Nanobody variants against an Acinetobacter DUF6984 family protein

The surface that this nanobody covers on its target, a DUF6984 family protein from Acinetobacter, is a patch of strands bordered by loops. The strands carry a mix of charged and hydrophobic side chains, while the loops supply several aspartates, a glycine-rich stretch and a phenylalanine. All structures and outcomes here are computed predictions of the interface, and none is a laboratory measurement.

The target sequence, which may be one domain of the protein: MRKLTEQEIYIINKLIGQSNLPVSLPEPLNDLYCEAVDDGGMGSIRVLYEDSNKDILLKAGDIQINYQDVDNTPVNITFLIDENFNFRELDVFKADFSPLCQPWDINNIISILPIKIILSL

The starting nanobody: EVQLVESGGGLVQAGGSLRLSCAASGFLFRRRVMYWYRQAPGKQRVVVASISRIGRTWYSNSVKGRFTISRDNAKNTVYLQMNSLKPEDTAVYYCARADFKYGPEPNHWGQGTQVTVSS

The predicted pose of the binder on its target:
């Protein structure tokens, strides 16, 4: 496990700050621990809580960040929450499922847009 | 122990449809990216479809528009709906997951299910 990076903190603040959902996340973000999600190296992370080892149902958030990796492949960044609106994951999706070529660069953000919430059970 | 068990293969005429299923056990299925690969006779295994933990999908150009990957996290199952089948779709189809600790290539595979498309 590791602490959040400055880029991860920035992205989380952008997502939550534009969200219309009552998202809950312990502060300060600098003190939170996280781990990589085993998703093929696309860059998703899970914020660690005492219950993080449990099989918790996750919902997609309402804001997305569109970004482009250095190989010109589109990358979508959003957040996942639990049923109590606790922030659980930063979900990074690269359109071809290939690994992220390098860490996020906030200067390459294309857009920040609302998304429809599609609940998955 | 990780288990992936494919089913639903068979013989079908060109233009037909099949639905493959993969039952998964031994891991937190809803938290993993899942893949369908195929291996045609004499060829290497190639990825044909992928699905993220929250249902985002990718398809190879050879199957895009004809195949649909889906998942049911309550049943720990991933599906491949195959429509407008062609003889070149003849292959053994494998369900797979990657364990990123061992690299980006899938390292857990099912036994495969044979799909044969006759002309």
């Amino acid at each position: 496990m590791r602490k959040l990076t400055e880029q991860e903190i920035y992205i989380i603040n952008k997502l939550i700050g534009q969200s219309n959902l009552p998202v809950s996340l312990p502060e300060p973000l600098n003190d939170l621990y996280c781990e990589a999600v085993d998703d093929g190296g696309m860059g998703s992370i899970r914020v660690l809580y005492e219950d993080s080892n449990k099989d918790i149902l996750l919902k997609a958030g309402d804001i997305q960040i569109n970004y482009q990796d250095v190989d010109n492949t589109p990358v979508n960044i959003t957040f996942l929450i639990d049923e109590n609106f606790n922030f659980r994951e930063l979900d990074v999706f690269k359109a071809d499922f290939s690994p992220l070529c390098q860490p996020w660069d906030i200067n390459n953000i294309i857009s920040i847009l609302p998304i429809k919430i599609i609940l998955s059970l | 122990e990780v288990q992936l068990v494919e089913s639903g293969g068979g013989l079908v005429q060109a233009g037909g449809s099949l639905r493959l299923s993969c039952a998964a056990s031994g891991f937190l299925f809803r938290r993993r990216v899942m893949y369908w690969y195929r291996q045609a006779p004499g060829k290497q295994r190639v990825v044909v479809a992928s699905i993220s933990r929250i249902g985002r999908t990718w398809y190879s150009n050879s199957v895009k528009g004809r195949f649909t990957i889906s998942r049911d996290n309550a049943k720990n199952t991933v599906y491949l709906q195959m429509n407008s089948l062609k003889p070149e779709d003849t292959a053994v189809y494998y369900c797979a997951r990657a364990d990123f600790k061992y690299g980006p290539e899938p390292n857990h595979w099912g036994q495969g299910t044979q799909v044969t498309v006759s002309s």

Residues are numbered sequentially along each chain, without an antibody numbering scheme. In the starting binder's CDR1, L28 and R30 meet target D55, R31 lies near target R46, R32 forms a salt bridge with target D38, and V33 touches target D39 and F97. In CDR2, S50, S52, R56 and W58 gather around target F93 and F97, R53 pairs with target E89 and D91, and I54 rests on target L80. CDR3 reaches the target loop around D38 through D99 and F100. Each trial alters the running best, initially this starting design, and is compared with it.

Trial 1, F100T/P104V in CDR3, ranks better than the starting design. Binder F100 lies against target D38 and G40, with a backbone hydrogen bond to D38. Threonine keeps that bond, adds another to D38 and sits against target A36, V37 and D38. Binder P104 only grazes target P99 and valine has no lasting contact, but binder Y102 now settles on P99. A small polar side chain may suit the acidic loop better than a phenyl ring, although neither replacement is tested alone. Both are carried forward.

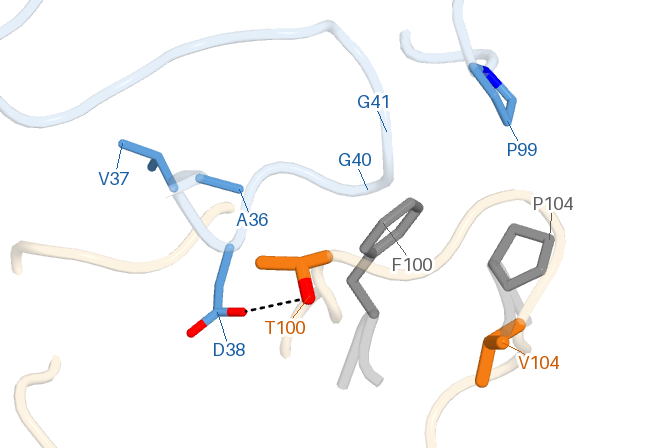
F100T/P104V beside target A36, V37, D38, G40 and P99, with old side chains in gray, new ones in orange and target residues in blue. Only one of the repeated predictions is pictured each time, with dashes for its possible hydrogen bonds; a bond that most other predictions lack is treated as absent in the text.

Trial 2, R53A/R56T in CDR2, scores far below the running best. Binder R53 touches target V37 and forms salt bridges with E89 and D91, while binder R56 lies on target F93 and hydrogen-bonds to Q64 and N76. The variant cannot be placed reliably on the target, so its contacts are unknown. Alanine and threonine lack both the reach and the charge of arginine, a plausible cause that this trial cannot divide between the positions.

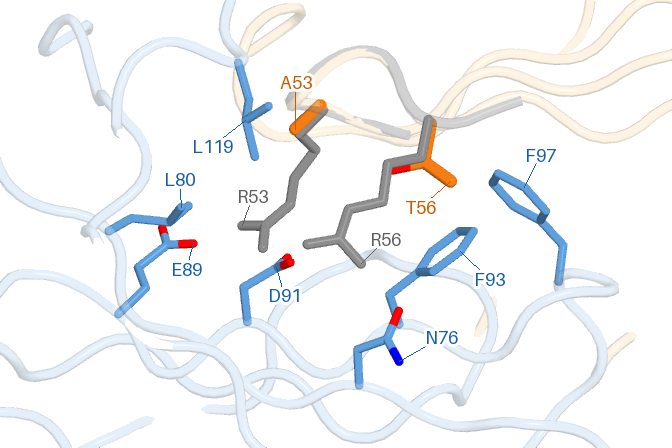
R53A/R56T laid onto the earlier design's pose, near target N76, L80, E89, D91 and F93.

In trial 3, S52M/W58M is predicted to be strongly deleterious. In the running best, CDR2 residue S52 sits against target F93 and F97, and binder W58 covers target D96 and F97. No dependable binding arrangement emerges with the methionines. The first may be too long for the space serine occupies, and the second gives up a broad aromatic face, so either could be responsible.

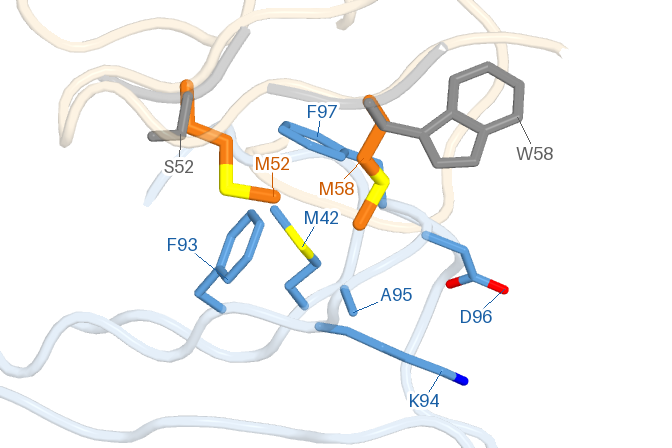
S52M/W58M laid onto the earlier design's pose, with target M42, F93, D96 and F97.

Trial 4 makes G55A/D99H and ranks worse. Binder G55 in CDR2 has no persistent target contact. Binder D99 in CDR3 shares a main-chain hydrogen bond with target G40 but lies near the like charge of target D38. Histidine would remove that repulsion, yet the variant's placement is too uncertain to show any benefit. Alanine might restrict a turn that needs glycine, or histidine might fit poorly.

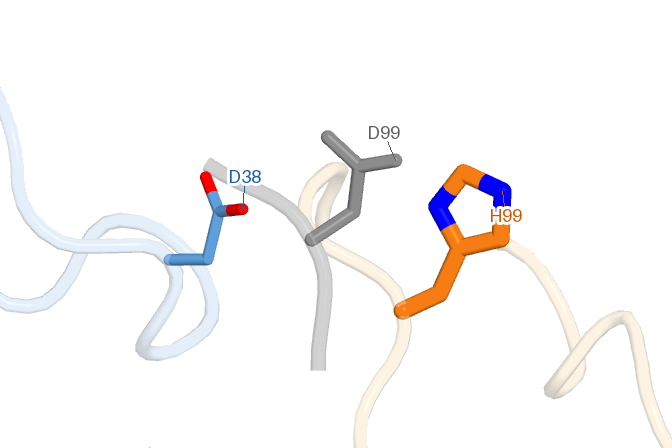
The D99H replacement beside target D38.

With Y102G in trial 5, predicted affinity is higher. This CDR3 position gives up the tyrosine's contact with target P99 and instead makes a main-chain hydrogen bond with target G40. Binder D99 also gains a main-chain bond with target D39 and no longer sits close to the charge of D38. The flexibility of glycine probably lets CDR3 lie more closely along the target's glycine-rich loop. Y102G joins the running best.

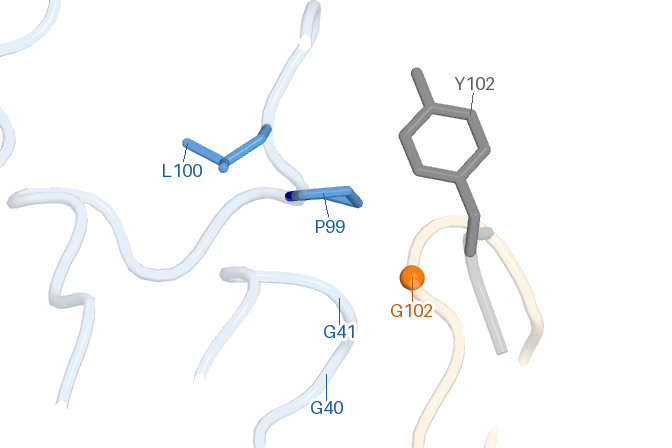
Y102G with target G40, G41, P99 and L100.

Trial 6, I54L/T100N, scores above the running best. In CDR2, the hydrophobic contact of position 54 moves from target L80 to L121, and binder R30 gains a hydrogen bond to the L121 backbone. In CDR3, asparagine keeps threonine's contacts with target A36 and D38, including the backbone bond to D38, but lacks the main-chain bond that T100 by now makes with target G41. The gain may come from engaging the end of the target chain, though the two replacements are not separated. Both are kept, alongside Y102G and P104V.

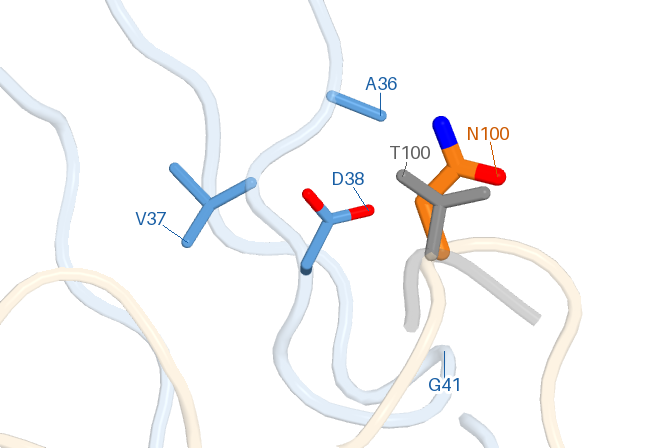
T100N next to target A36, V37, D38 and G41.

R53H, in trial 7, ranks far worse. Binder R53 bridges to target E89 and D91 and touches V37, despite the nearby positive charge of target R46. Histidine manages only a hydrogen bond to E89. Binder S52 also loses target F93, and binder R30 and L54 lose target L121. A shorter, mostly neutral side chain seems unable to serve the acidic pair, and the disturbance appears to spread to other contacts.

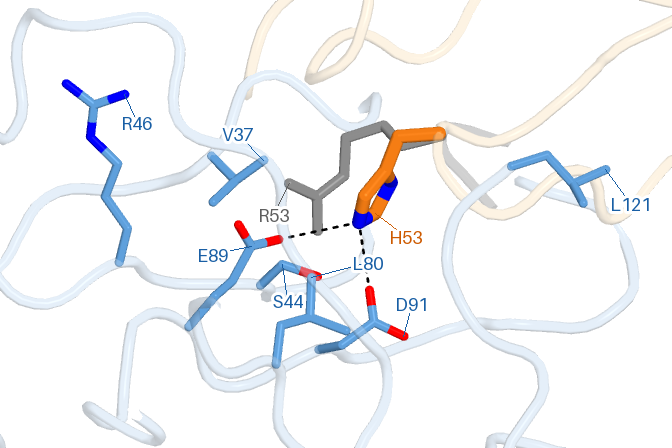
R53H among target V37, R46, E89, D91 and L121.

Trial 8 combines R53G/A98H, and predicted affinity is much lower. Glycine removes the side chain that pairs with target E89 and D91, while histidine adds bulk where binder A98 in CDR3 rests against target D39. The prediction yields no trustworthy complex. Given trial 7, losing the arginine could be enough, which leaves the effect of A98H unknown.

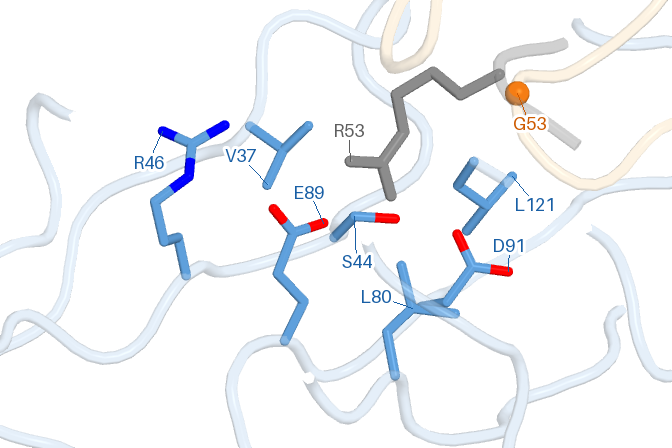
R53G with target V37, R46, L80, E89 and D91.

Trial 9 is S52M alone, which scores far below the running best. Binder S52 fits against target F93 and F97, whereas the methionine variant finds no convincing position on the target. The likely reason is that there is room beside those rings for only a small side chain. This replacement could account for trial 3 without any contribution from W58M.

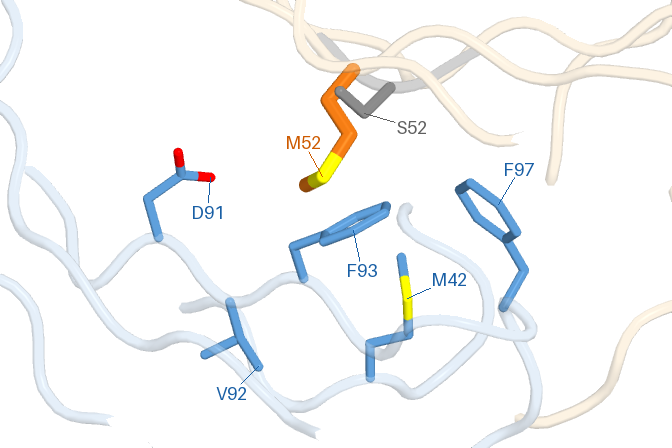
S52M beside target M42, D91, F93 and F97.

In trial 10, the CDR1 pair R30K/R31E is predicted to be highly deleterious. Lysine preserves the salt bridge to target D55 but loses R30's close packing there and its bond to the target L121 backbone. Glutamate turns R31's repulsion from target R46 into a salt bridge, but it approaches the like charge of target E89 and drops the bond to the target K54 backbone. Binder L28 and N100 also lose their packing against target D55 and D38, respectively. On a surface of mixed charge, satisfying one neighbor can evidently create a conflict with another, although the loss cannot be assigned to either replacement alone.

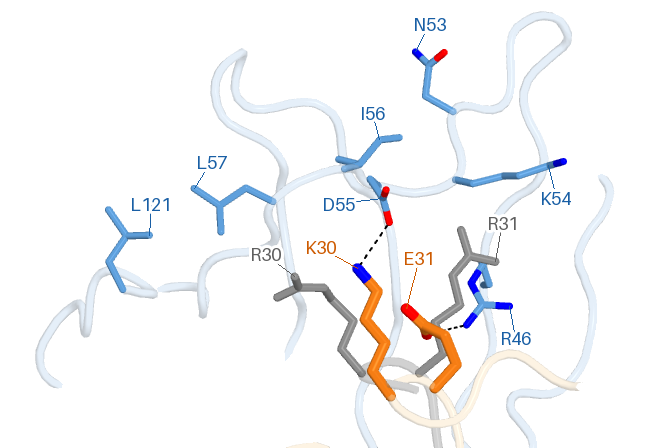
R30K/R31E near target R46, K54, D55 and L121.

Trial 11, S50F/W58H in CDR2, ranks much worse. Local contacts look largely intact: phenylalanine touches target F97 as serine does, and histidine retains tryptophan's contacts with target D96 and F97 while adding a hydrogen bond to the A95 backbone. Farther off, binder N100 loses its backbone bond to target D38. Extra bulk at position 50 or a smaller ring at 58 may shift how the nanobody sits, but the contacts explain the size of the drop only in part.

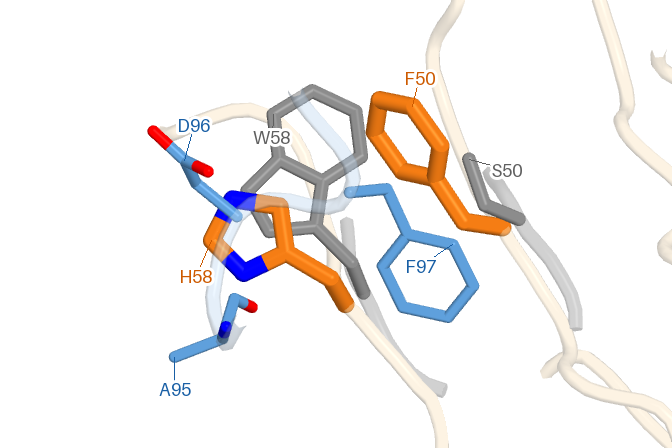
S50F/W58H against target A95, D96 and F97.

Predicted affinity is far lower with R56I in trial 12. Both arginine and isoleucine lie against target F93, so the contacts do not explain the result. In earlier designs binder R56 also hydrogen-bonds to target N76, though not in the running best. Its length, its polar tip or its positive charge near an acidic surface may offer something that a branched hydrophobic side chain cannot.

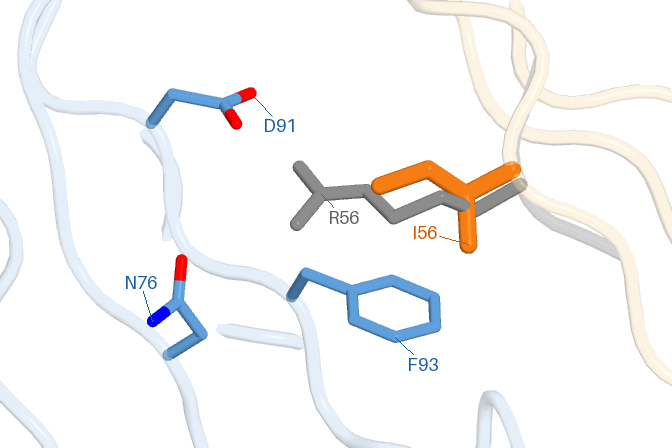
R56I with target N76, D91 and F93.

Trial 13 introduces S52I and ranks far worse. Where binder S52 nestles against target F93 and F97, isoleucine leaves the complex without a well-defined arrangement. A branched side chain thus fares like the flexible methionine, which supports the inference that space is tight here. Loss of the serine hydroxyl could also matter in both cases.

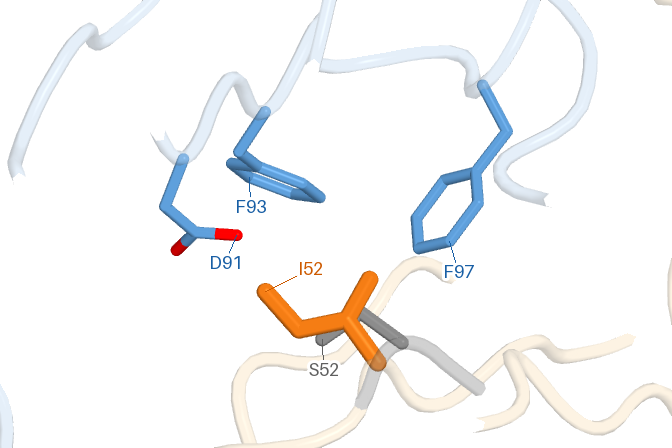
S52I next to target D91, F93 and F97.

R53Y, in trial 14, is predicted to be strongly deleterious. Tyrosine touches target L80 and hydrogen-bonds to E89, in place of arginine's contact with V37 and salt bridges with E89 and D91. Binder S52 again parts from target F93, and binder D99 loses its main-chain bond with target D39. As with histidine, a hydrogen bond appears to be a poor substitute for a positive charge that reaches both acids.

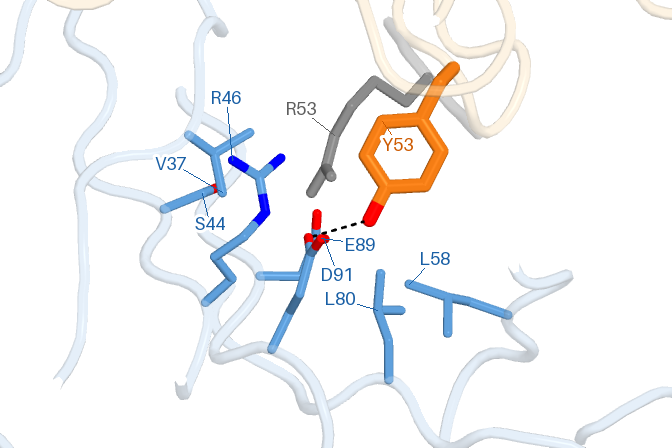
R53Y among target V37, R46, L80, E89 and D91.

Trial 15, L54V/D99R, scores far below the running best. Valine touches target L80 instead of L121, and binder R30 loses its bond to the L121 backbone. Arginine at binder position 99 keeps the main-chain bond with target G40 but not that with D39, while binder N100 gains one with target G41. Although the target loop is acidic, the new arginine forms no salt bridge. The lost hold on L121 and the altered backbone pairing may both contribute.

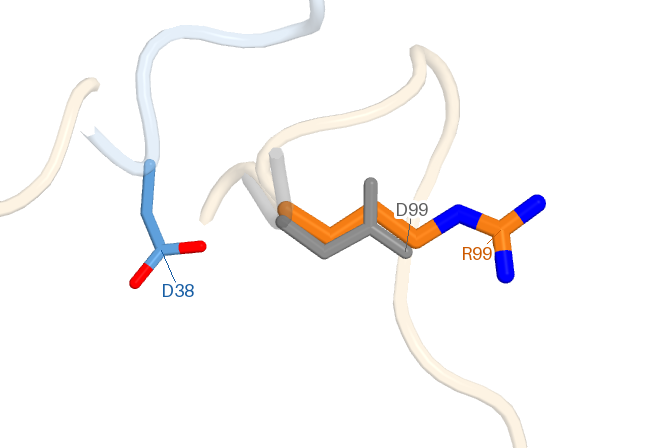
The D99R replacement near target D38.

In trial 16, I51D/T57W ranks much worse. Both CDR2 positions make only glancing contact with target F97, before and after. Nearby, binder R53 gains contact with target L121 and is no longer close to R46, binder L54 meets target D91, and binder R30 loses its bond to L121. These shifts do not clearly explain the outcome. Position 51 usually points into a nanobody's core, so a charge there might distort the loop, as might a bulky tryptophan at 57.

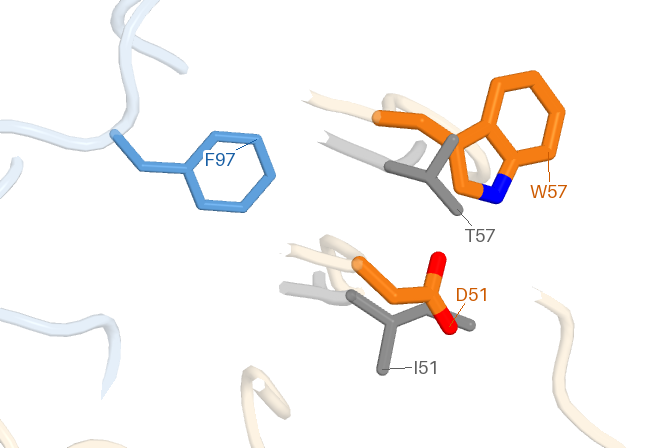
I51D/T57W beside target F97.

Trial 17 makes R31Y/T57S, and predicted affinity is much lower. Tyrosine removes binder R31's repulsion from target R46, exchanges its bond to the target K54 backbone for one to the I56 backbone, and lies against target L58 and L121. Serine at binder position 57 skims target F97 as threonine does. Binder E105 comes near the like charge of target D38, but otherwise the contacts give little reason for so large a drop. Both variants lacking R31 fare poorly, which may reflect the value of its charge, though each carries a second replacement.

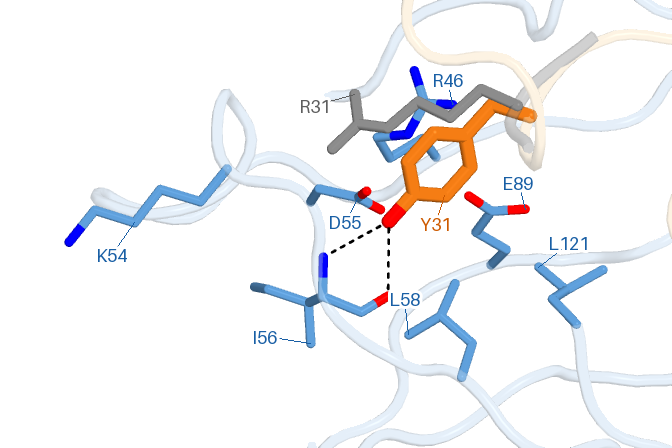
R31Y with target R46, K54, I56, L58 and L121.

The best design overall is the one from trial 6, which differs from the start by I54L/F100N/Y102G/P104V. It ranks far better than the starting design, and its interface is predicted with moderate confidence.

Its sequence is: EVQLVESGGGLVQAGGSLRLSCAASGFLFRRRVMYWYRQAPGKQRVVVASISRLGRTWYSNSVKGRFTISRDNAKNTVYLQMNSLKPEDTAVYYCARADNKGGVEPNHWGQGTQVTVSS

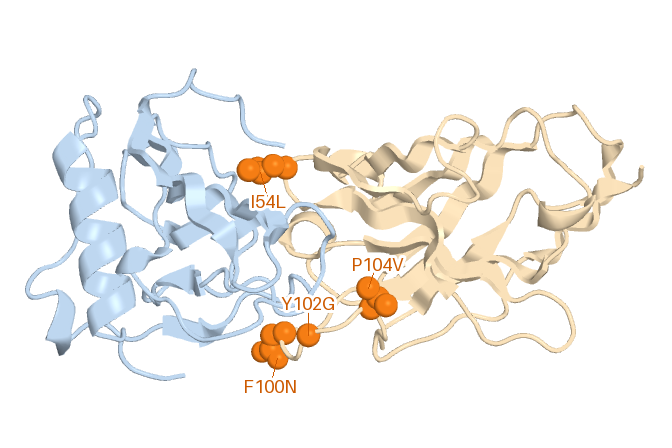
The whole final complex, with the target in pale blue, the binder in pale orange and the side chains that differ from the start as orange spheres.

Against this target, the predictions favor a binder anchored through CDR2. Binder position 53 calls for arginine to reach target E89 and D91, position 52 for a small residue such as serine beside target F93 and F97, and position 56 for arginine over isoleucine against F93. These preferences rest on single replacements. Paired replacements suggest, less firmly, keeping binder S50 and W58 around target F97, leucine at 54 toward target L121, and arginines at 30 and 31 along the target loop containing K54 and D55.

In CDR3, the predictions favor main-chain pairing with the target loop from D38 to G40, supported by glycine at binder position 102 and probably by a compact polar residue at 100. They disfavor bulky hydrophobic side chains at binder position 52, neutral rings at 53 and, more tentatively, a charge at 51. Replacing a binder residue merely because a like charge lies nearby is also best avoided, since every variant that replaces R31, R53 or D99 scores below the running best.